# Redesigning a helical minibinder against an anti-sigma factor antagonist

The target was an anti-sigma factor antagonist from Streptosporangiaceae, possibly a single domain of the full protein. Proteins of this kind counteract the anti-sigma factors that hold sigma factors inactive. Every structure and every verdict on binding below was computed from predicted models; nothing was measured.

Target sequence: MVPPDDTAFEVVLGEPGECTVVHIHGAFDWVTSPPLKANVERLWDSLRGGCLVLDLGPMSFCDSTGVGTLIELLNGCRERGVRLVLAAPPAYLRGMLTTTGLIELFEVTETVEQALQGSAGGEAGAGHPSPSR

The binder was a 92-residue helical minibinder.

Starting design: NEDDEAFAELIAELEKSDSEEAWEEIYREAYEIVPREVEDPEIAEQIEKQYRRYMKFLKDAKSLEEKKEVYFQMVKELRFYYVIARLLKEQQ

The two are predicted to dock like this:
């Protein structure tokens, strides 16, 4: 069912209509990206009307299959009205997406916190400030 | 360019061949294209990580067909990193 261990990803579900964060640890490649994609696909109902944040900061390796999976997730999110954010992509991946023109398809933030602020900060705001800054 | 055509030819040759010895030679030829073009240390590191990871897949492969698929992926991934390295160099 879930493949062994040198792919670790952690799903942190948000409240309905908020972001779900998936933290990707270690390799994101030919072997390890399909189980992650399948896991996200089981969350579509929970994600409806919200956002999906992929935290790429702990990712140590990404191959072309991993990149293809990011594109497949983008398409799935667009079909379902889910906002997709790539948080903290490593420099080599950001460079690769930039040079191929794919970066324009993705919303990218430097940190997970920035991705979450983009979702929350878009609301009414008056008399209801965020507890952080 | 000539290097990108060389990768395409090596991939086609790999698909037609049926021996592990041929696949190993094809990978070696592909590998020699890539190191000469890669100046970015992060891309070089990714190529090394790819190699080590796919060697583990080859060790664990249980059939000749599984090994062929791993070699096919190894050559495709070398081409992937080669293209990225060239695009990054052209932007400098």
């Amino acid at each position: 069912m879930v493949p062994p261990d040198d792919t670790a990803f952690e799903v942190v579900l948000g409240e309905p209509g908020e972001c779900t964060v998936v933290h990707i640890h270690g390799a994101f490649d030919w072997v390890t990206s399909p189980p992650l994609k399948a896991n996200v696909e089981r969350l579509w109902d929970s994600l409806r009307g919200g956002c999906l944040v992929l935290d790429l900061g702990p990712m140590s390796f990404c191959d072309s299959t991993g990149v293809g999976t990011l594109i497949e997730l983008l398409n799935g999110c667009r079909e379902r009205g889910v906002r997709l954010v790539l948080a903290a992509p490593p420099a080599y991946l950001r460079g690769m997406l930039t040079t191929t023109g794919l970066i324009e398809l993705f919303e990218v933030t430097e940190t997970v916190e920035q991705a979450l602020q983009g979702s929350a900060g878009g609301e009414a705001g008056a008399g209801h400030p965020s507890p952080s800054r | 360019n000539e290097d990108d055509e060389a990768f395409a030819e090596l991939i086609a040759e790999l698909e037609k061949s049926d021996s592990e010895e041929a696949w190993e030679e094809i990978y070696r030829e592909a590998y020699e294209i890539v190191p000469r073009e890669v100046e970015d240390p992060e891309i070089a590191e990714q190529i090394e990580k790819q190699y080590r990871r796919y060697m583990k897949f080859l060790k664990d492969a249980k059939s000749l067909e599984e090994k062929k698929e791993v070699y096919f992926q190894m050559v495709k991934e070398l081409r992937f990193y080669y293209v990225i390295a060239r695009l990054l160099k052209e932007q400098q």

## How the starting design sat

Two binder helices, the third and fourth, faced the target. On helix 3, E42 hydrogen-bonded to the backbone of target Y92, Q46 lay against F61 and Y92, and Q50 touched F61. K49 also met F61 and hydrogen-bonded to the backbone of S60. Further along, R53 formed a salt bridge with D29, Y54 combined contact with W30 and a hydrogen bond to D63, and F57 rested on W30 and V31.

On helix 4, E69, V70 and Q73 covered target W30. E77 hydrogen-bonded to S64, through both its side chain and its backbone, but sat close to D63, which is also acidic. Y81 hydrogen-bonded to the backbone of C62. F80 and I84 reached M96, while L87, L88 and Q91 lay against T99.

This design was the first template. Each round altered the current template, and a variant replaced it only if it was predicted to bind better.

## Round 1: Q73I

The Q73I variant's affinity for the target was estimated to be lower than that of the template, which stayed in place. In helix 4 of the binder, Q73 had lain against target W30. With isoleucine there, the model settled on no trustworthy pose, so the new contacts cannot be read. One inference is that losing the polar amide beside W30 hurt, since isoleucine is greasy and cannot hydrogen-bond through its side chain.

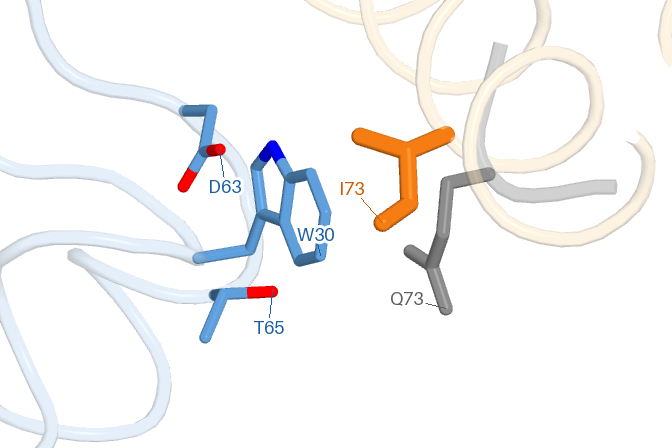
Close-up of Q73I with target W30, D63 and T65; the old side chain is gray, the new one orange and the target's residues blue. Dashes in these pictures mark polar contacts in a single prediction; the description keeps to bonds found in a majority of the models.

## Round 2: R53Q

On the matter of R53Q, predicted binding suffered, and the template was kept. R53, in helix 3, had paired its positive charge with target D29 and also touched A27. Glutamine is polar but neutral, so it could not form that salt bridge. The loss of charge is the likely reason, though no dependable pose emerged to confirm it.

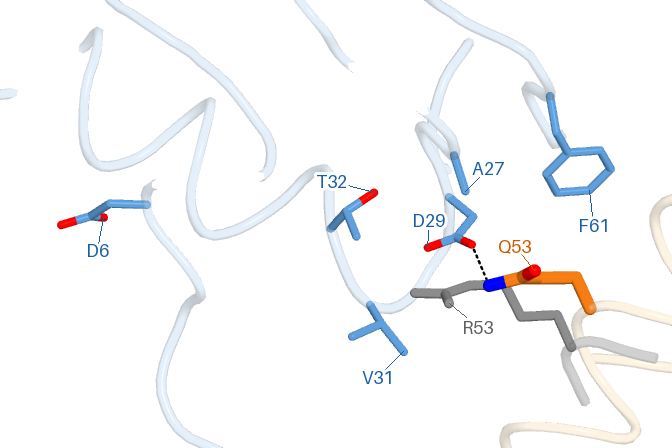
Close-up of R53Q with target D6, A27, D29, V31, T32 and F61.

## Round 3: E42F/E77R/I84V/L88R

Probably, E42F/E77R/I84V/L88R left the binder binding the target less tightly, so the template did not change. Before the changes, E42 hydrogen-bonded to the backbone of Y92, E77 hydrogen-bonded to S64 beside D63, I84 met M96, and L88 met T99. The arginine at 77 would have offered D63 an opposite charge, yet that was evidently not enough to rescue the set. The model gave no reliable placement for any of the four, and the blame cannot be divided among them.

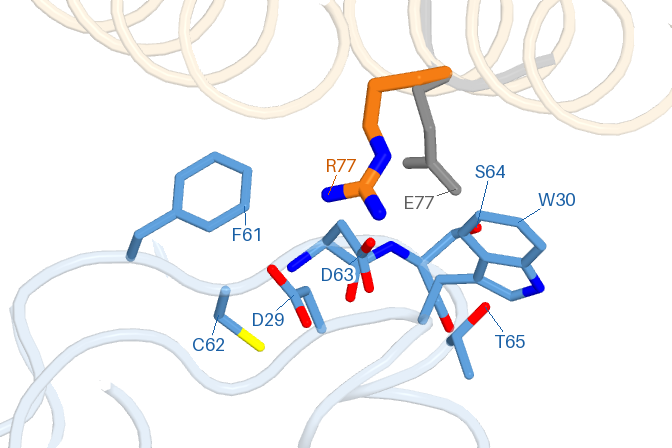
Close-up of E77R, laid onto the earlier design's pose, with target D29, W30, F61, C62, D63, S64 and T65.

## Round 4: K49H/V70I

The K49H/V70I variant's affinity was estimated to be lower than that of the template, which was retained. K49 had hydrogen-bonded to the backbone of S60 and lain along F61; V70, on helix 4, had touched W30. Histidine is shorter than lysine and may not have kept both of K49's contacts. V70I was a small change in size, but without a credible pose neither change can be singled out.

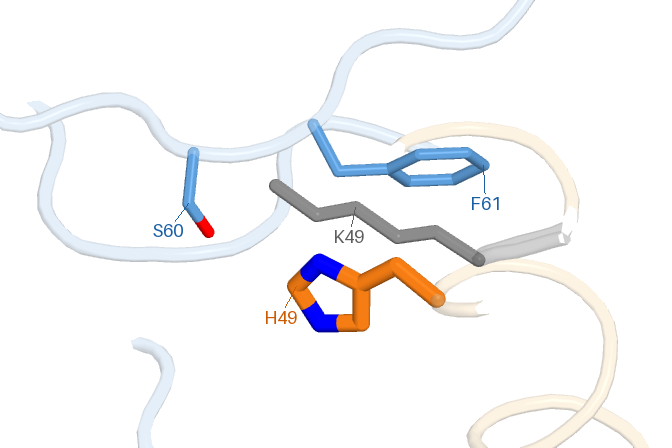
Close-up of K49H with target S60 and F61.

## Round 5: Q46L/Y81R

On the matter of Q46L/Y81R, binding was predicted to suffer, and the template stood. Q46 had touched F61 and Y92 from helix 3, while Y81 had hydrogen-bonded to the backbone of C62 from helix 4. Leucine gave up the polar amide at 46, and arginine replaced an aromatic ring with a charged chain at 81. Either loss might have mattered; the uncertain pose leaves them tangled together.

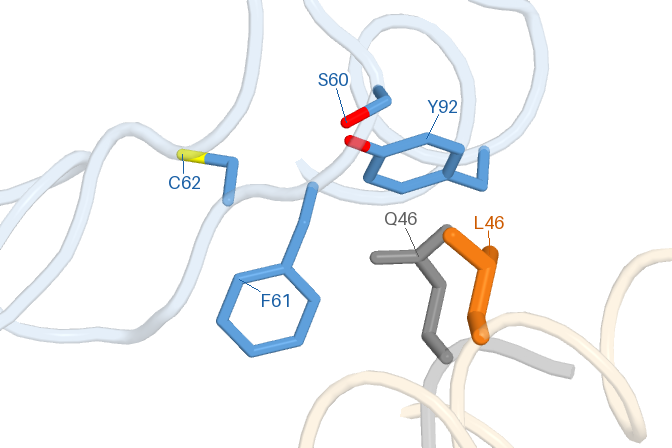
Close-up of Q46L, laid onto the earlier design's pose, with target S60, F61, C62 and Y92.

## Round 6: I43V/K49I/F57E/I84R

Probably, I43V/K49I/F57E/I84R left the binder binding the target less tightly, and the template remained. I43 had made no lasting contact. K49 had served S60 and F61, F57 had covered W30 and V31, and I84 had met M96. Two of the changes put charged side chains where greasy ones had touched largely nonpolar target residues, a plausible cause of the drop. The model could not place the variant with confidence, so this remains an inference about the group.

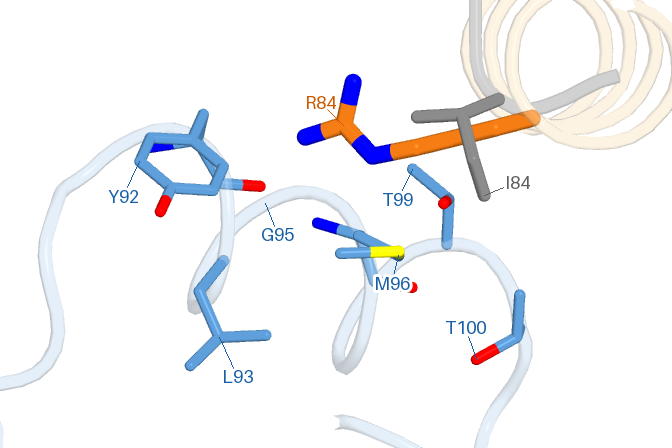
Close-up of I84R, laid onto the earlier design's pose, with target Y92, L93, G95, M96, T99 and T100.

## Round 7: Q46V/Y81V

The Q46V/Y81V variant's affinity was estimated to be lower than that of the template, which was not replaced. These were the two positions of round 5, with Q46 on F61 and Y92 and Y81 bonded to the backbone of C62. Valine is small and nonpolar, so it could not supply a side-chain hydrogen bond at either site. That may explain the result, but again no firm pose was found and the two changes were never separated.

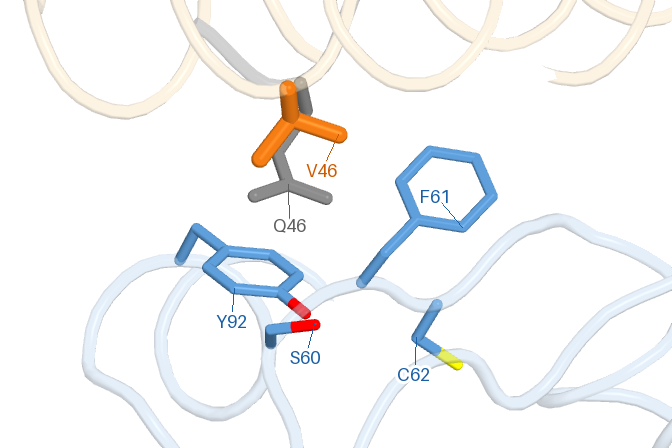
Close-up of Q46V, laid onto the earlier design's pose, with target S60, F61, C62 and Y92.

## Round 8: E42Y/E69D/E77V

On the matter of E42Y/E69D/E77V, predicted binding suffered, and the template was left as it was. E42 had bonded to the backbone of Y92, E69 had lain against W30, and E77 had held S64 while crowding D63. Valine removed the like charge near D63, but also the side chain's ability to hydrogen-bond to S64. That trade may have been a poor one, though the pose was too uncertain to show it and the other two changes may have contributed.

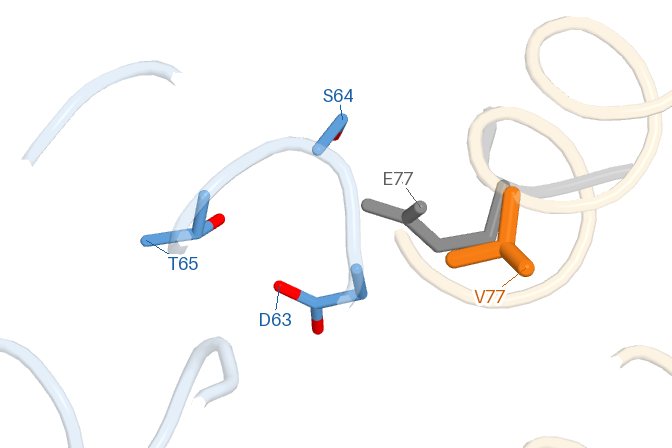
Close-up of E77V, laid onto the earlier design's pose, with target D63, S64 and T65.

## Round 9: L87Y

Probably, L87Y left the binder binding the target less tightly, and the template carried on unchanged. L87, near the end of helix 4, had rested on T99. Tyrosine is much bulkier and may simply not have fitted where leucine did. This was a lone change, so the predicted loss belongs to it, even though the model offered no dependable view of the new side chain.

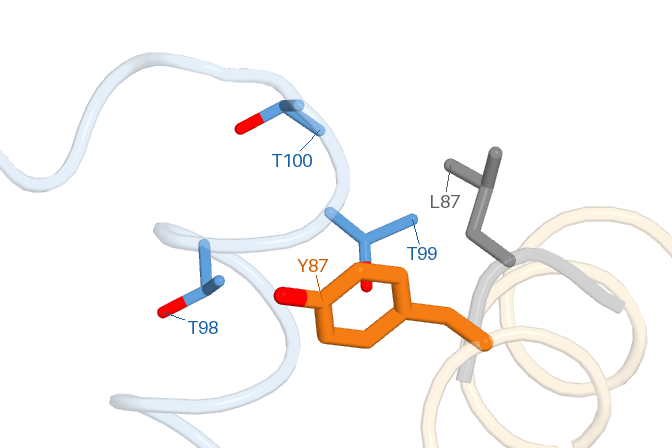
Close-up of L87Y with target T98, T99 and T100.

## Round 10: Q50G/E77N

The Q50G/E77N variant's affinity was estimated to be higher than that of the template, and it became the new template. Glycine at 50 kept only a faint contact with F61, where glutamine had lain against it. At 77, asparagine still met D63, but the hydrogen bonds to S64 were no longer seen. Y81 gained contact with M96. Removing the like charge beside D63 is a reasonable explanation, although the two changes came together.

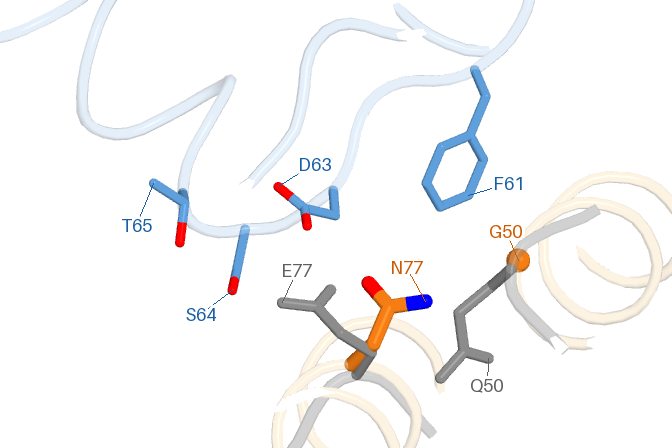
Close-up of E77N and Q50G with target F61, D63, S64 and T65.

## Round 11: K49I/Q73N

On the matter of K49I/Q73N, predicted binding was essentially unaffected, and the template was not replaced. K49 had hydrogen-bonded to the backbone of S60; I49 lay against F61 instead. N73 kept the contact with W30 that Q73 had made. A greasy contact with F61 may have roughly offset the lost hydrogen bond.

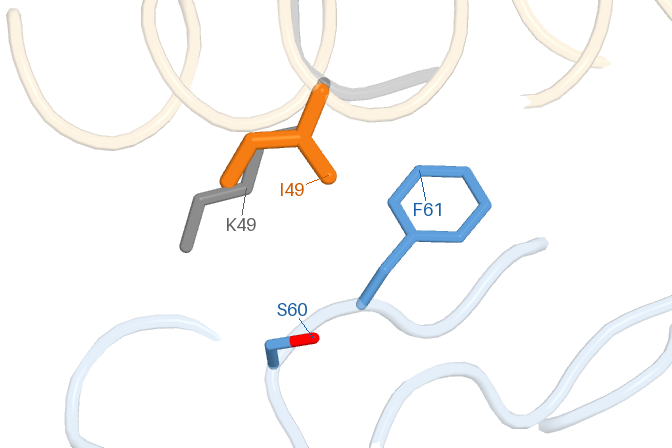
Close-up of K49I with target S60 and F61.

## Round 12: F57Y

Probably, F57Y left the binder binding the target more tightly, and this variant became the template. F57 had covered W30 and V31 from helix 3. Y57 kept both, added contacts with M1, P4 and D29, and hydrogen-bonded to D29. Nearby, R53 gained a salt bridge with D6 while no longer resting against D29. Tyrosine keeps the aromatic ring and adds a hydroxyl, which probably suited a site where W30 and D29 lie close together. As a single change, it earns the credit itself.

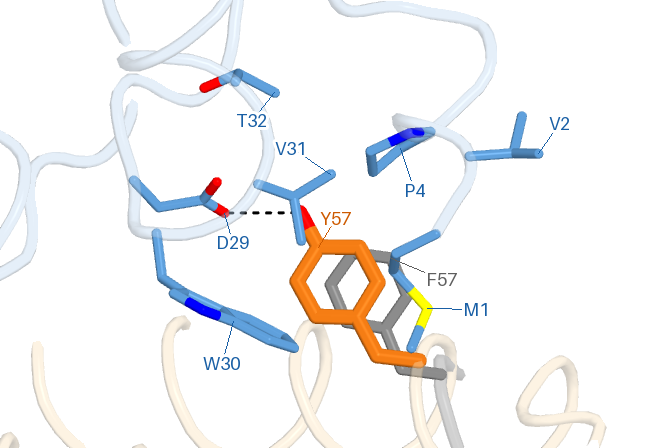
Close-up of F57Y with target M1, V2, P4, D29, W30, V31 and T32.

## Round 13: G50I/E66V/E69I/N77Q

The G50I/E66V/E69I/N77Q variant's affinity was estimated to be lower than that of the template, which was kept. Locally, little seemed wrong: I50 met F61 more fully than G50 had, I69 stayed on W30, and Q77 held D63 and S64 with an extra hydrogen bond to S64. V66 lost a faint touch on M1, and Q46 gained a hydrogen bond to the backbone of C62. But R53 lost its salt bridge with D6, and Y57 lost M1 and W30. Those losses may have outweighed the gains, with no single change identifiable as the cause.

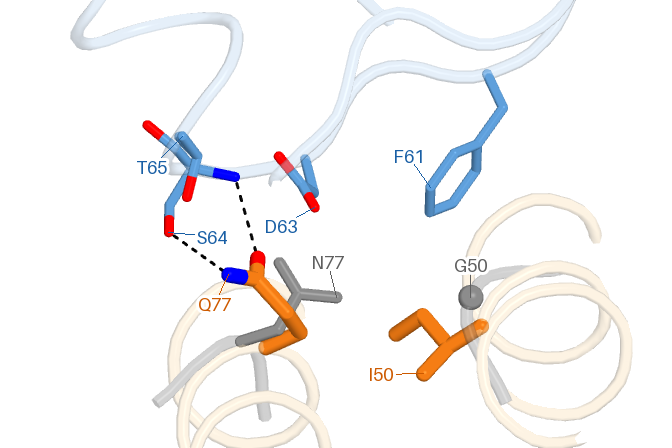
Close-up of N77Q and G50I with target F61, D63, S64 and T65.

## Round 14: L14I/P35V/Q73H

On the matter of L14I/P35V/Q73H, predicted binding improved, and the variant was carried forward as the template. L14 in helix 1 and P35 in helix 2 made no lasting contact with the target, before or after. H73 stayed on W30, as Q73 had, while Q91 lost its contact with T99. An aromatic ring that keeps some polarity may suit W30, but the contacts do not really account for the gain.

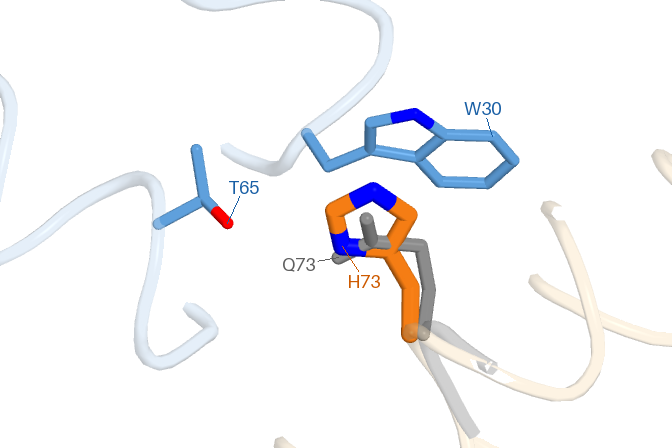
Close-up of Q73H with target W30 and T65.

## Round 15: V70W/N77K

Probably, V70W/N77K left the binder binding the target far less tightly, and the template stayed. V70 had lain against W30, and N77 had met D63 and hydrogen-bonded to the backbone of S64. Tryptophan is far larger than valine and may have been too big for the space beside W30. Lysine's positive charge near D63 did not prevent the large predicted drop, and no reliable pose showed how the two shared the damage.

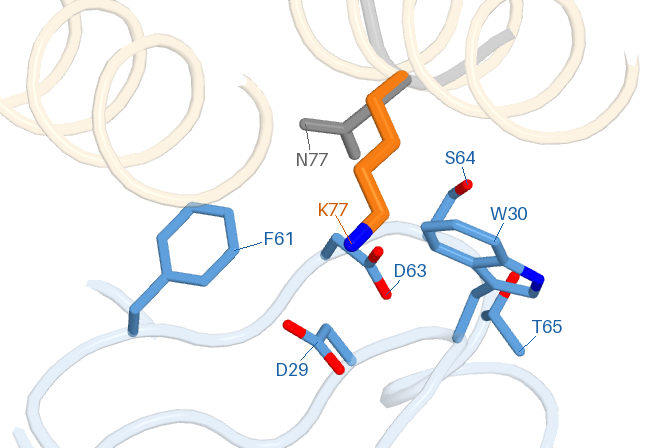
Close-up of N77K, laid onto the earlier design's pose, with target D29, W30, F61, D63, S64 and T65.

## Round 16: D18E/E42D/I47L/I84V

The D18E/E42D/I47L/I84V variant's affinity was estimated to be higher than that of the template, and it took over that role. D18, in a loop, and I47, in helix 3, had no steady contact with the target, and their replacements had none either. E42 had only grazed A91 and Y92, whereas D42 rested on Y92. V84 kept the contact with M96. All four changes were conservative, and the contacts explain little of the gain.

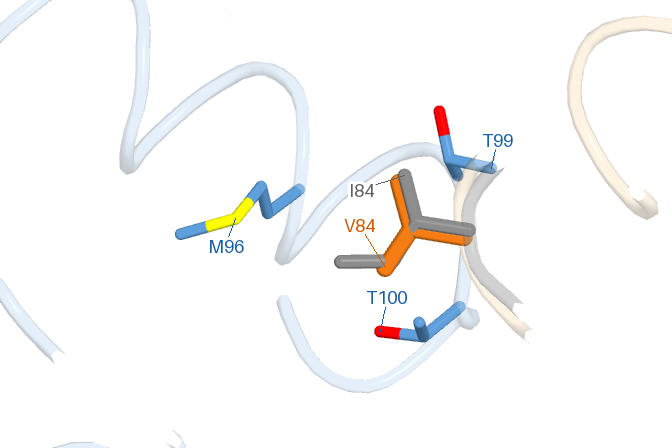
Close-up of I84V with target M96, T99 and T100.

## Round 17: K49I/N77F/L88A

On the matter of K49I/N77F/L88A, predicted binding suffered, and the template was retained. I49 stayed on F61 but lost K49's hydrogen bond to the backbone of S60. F77 turned to F61, giving up D63 and the hydrogen bond to the backbone of S64. A88 only grazed T99, though Q91 regained contact there, and I43 and Y81 both lost M96. The loss of two polar contacts is a likely contributor, shared with the smaller side chain at 88.

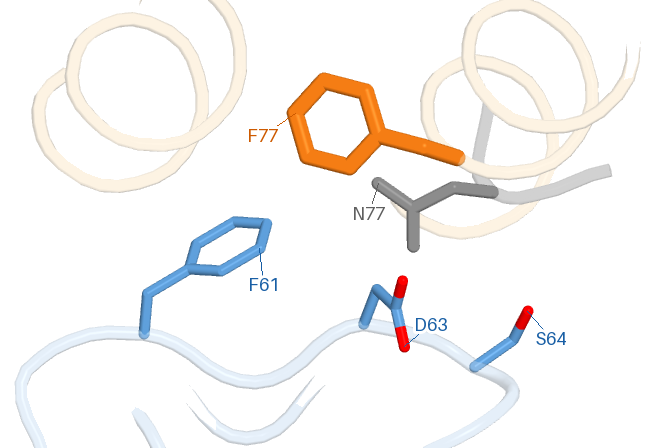
Close-up of N77F with target F61, D63 and S64.

## Round 18: E66Q/M74F

Probably, E66Q/M74F left the binder binding the target about as tightly as before, so the template did not change. E66 had only brushed M1, and Q66 made no lasting contact. M74 had none, and neither did F74. Little at the interface changed, which fits the flat result.

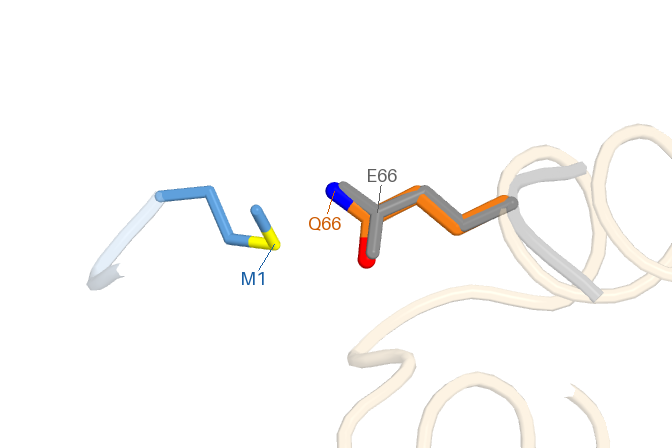
Close-up of E66Q with target M1.

## The final design

The best design overall was the round 16 variant, predicted to bind far better than the starting design. It combined the changes kept from rounds 10, 12, 14 and 16.

Final design: NEDDEAFAELIAEIEKSESEEAWEEIYREAYEIVVREVEDPDIAEQLEKGYRRYMKYLKDAKSLEEKKEVYFHMVKNLRFYYVVARLLKEQQ

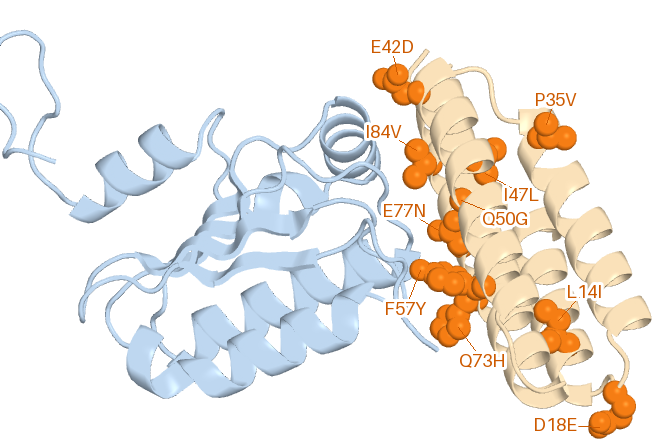
The whole final complex, with the target in pale blue, the binder in pale orange and the side chains that differ from the start as orange spheres.

## What this target wants from a binder

The predictions favor two helices that mix aromatic, greasy and polar side chains. The clearest lessons come from single changes. Position 57 wants tyrosine, whose ring covers W30 and V31 while the side chain also bonds to D29. Position 53 wants arginine, facing the acidic D29 and D6. Position 87 favors leucine over the bulkier tyrosine near T99.

Position 77 seems best as asparagine, which is neutral and polar beside D63 and S64. Acidic, positively charged and greasy alternatives all appeared in less favored designs, as did the longer glutamine, but always alongside other changes. At 73, histidine sat in the best design and isoleucine alone did worse, so some polarity beside W30 looks useful.

Elsewhere the advice is more tentative. Keeping Q46 and Y81 is sensible, since both rounds that replaced them together lost ground. K49 is worth keeping for its bond to S60, although isoleucine was tolerated once. Near M96 and T99, small or medium greasy residues at 84 and 88 look safer than arginine, and V70 is best left alone beside W30. The main things to avoid are breaking the salt bridges of R53, placing charge against the greasy patches, and forcing large side chains into places that held smaller ones.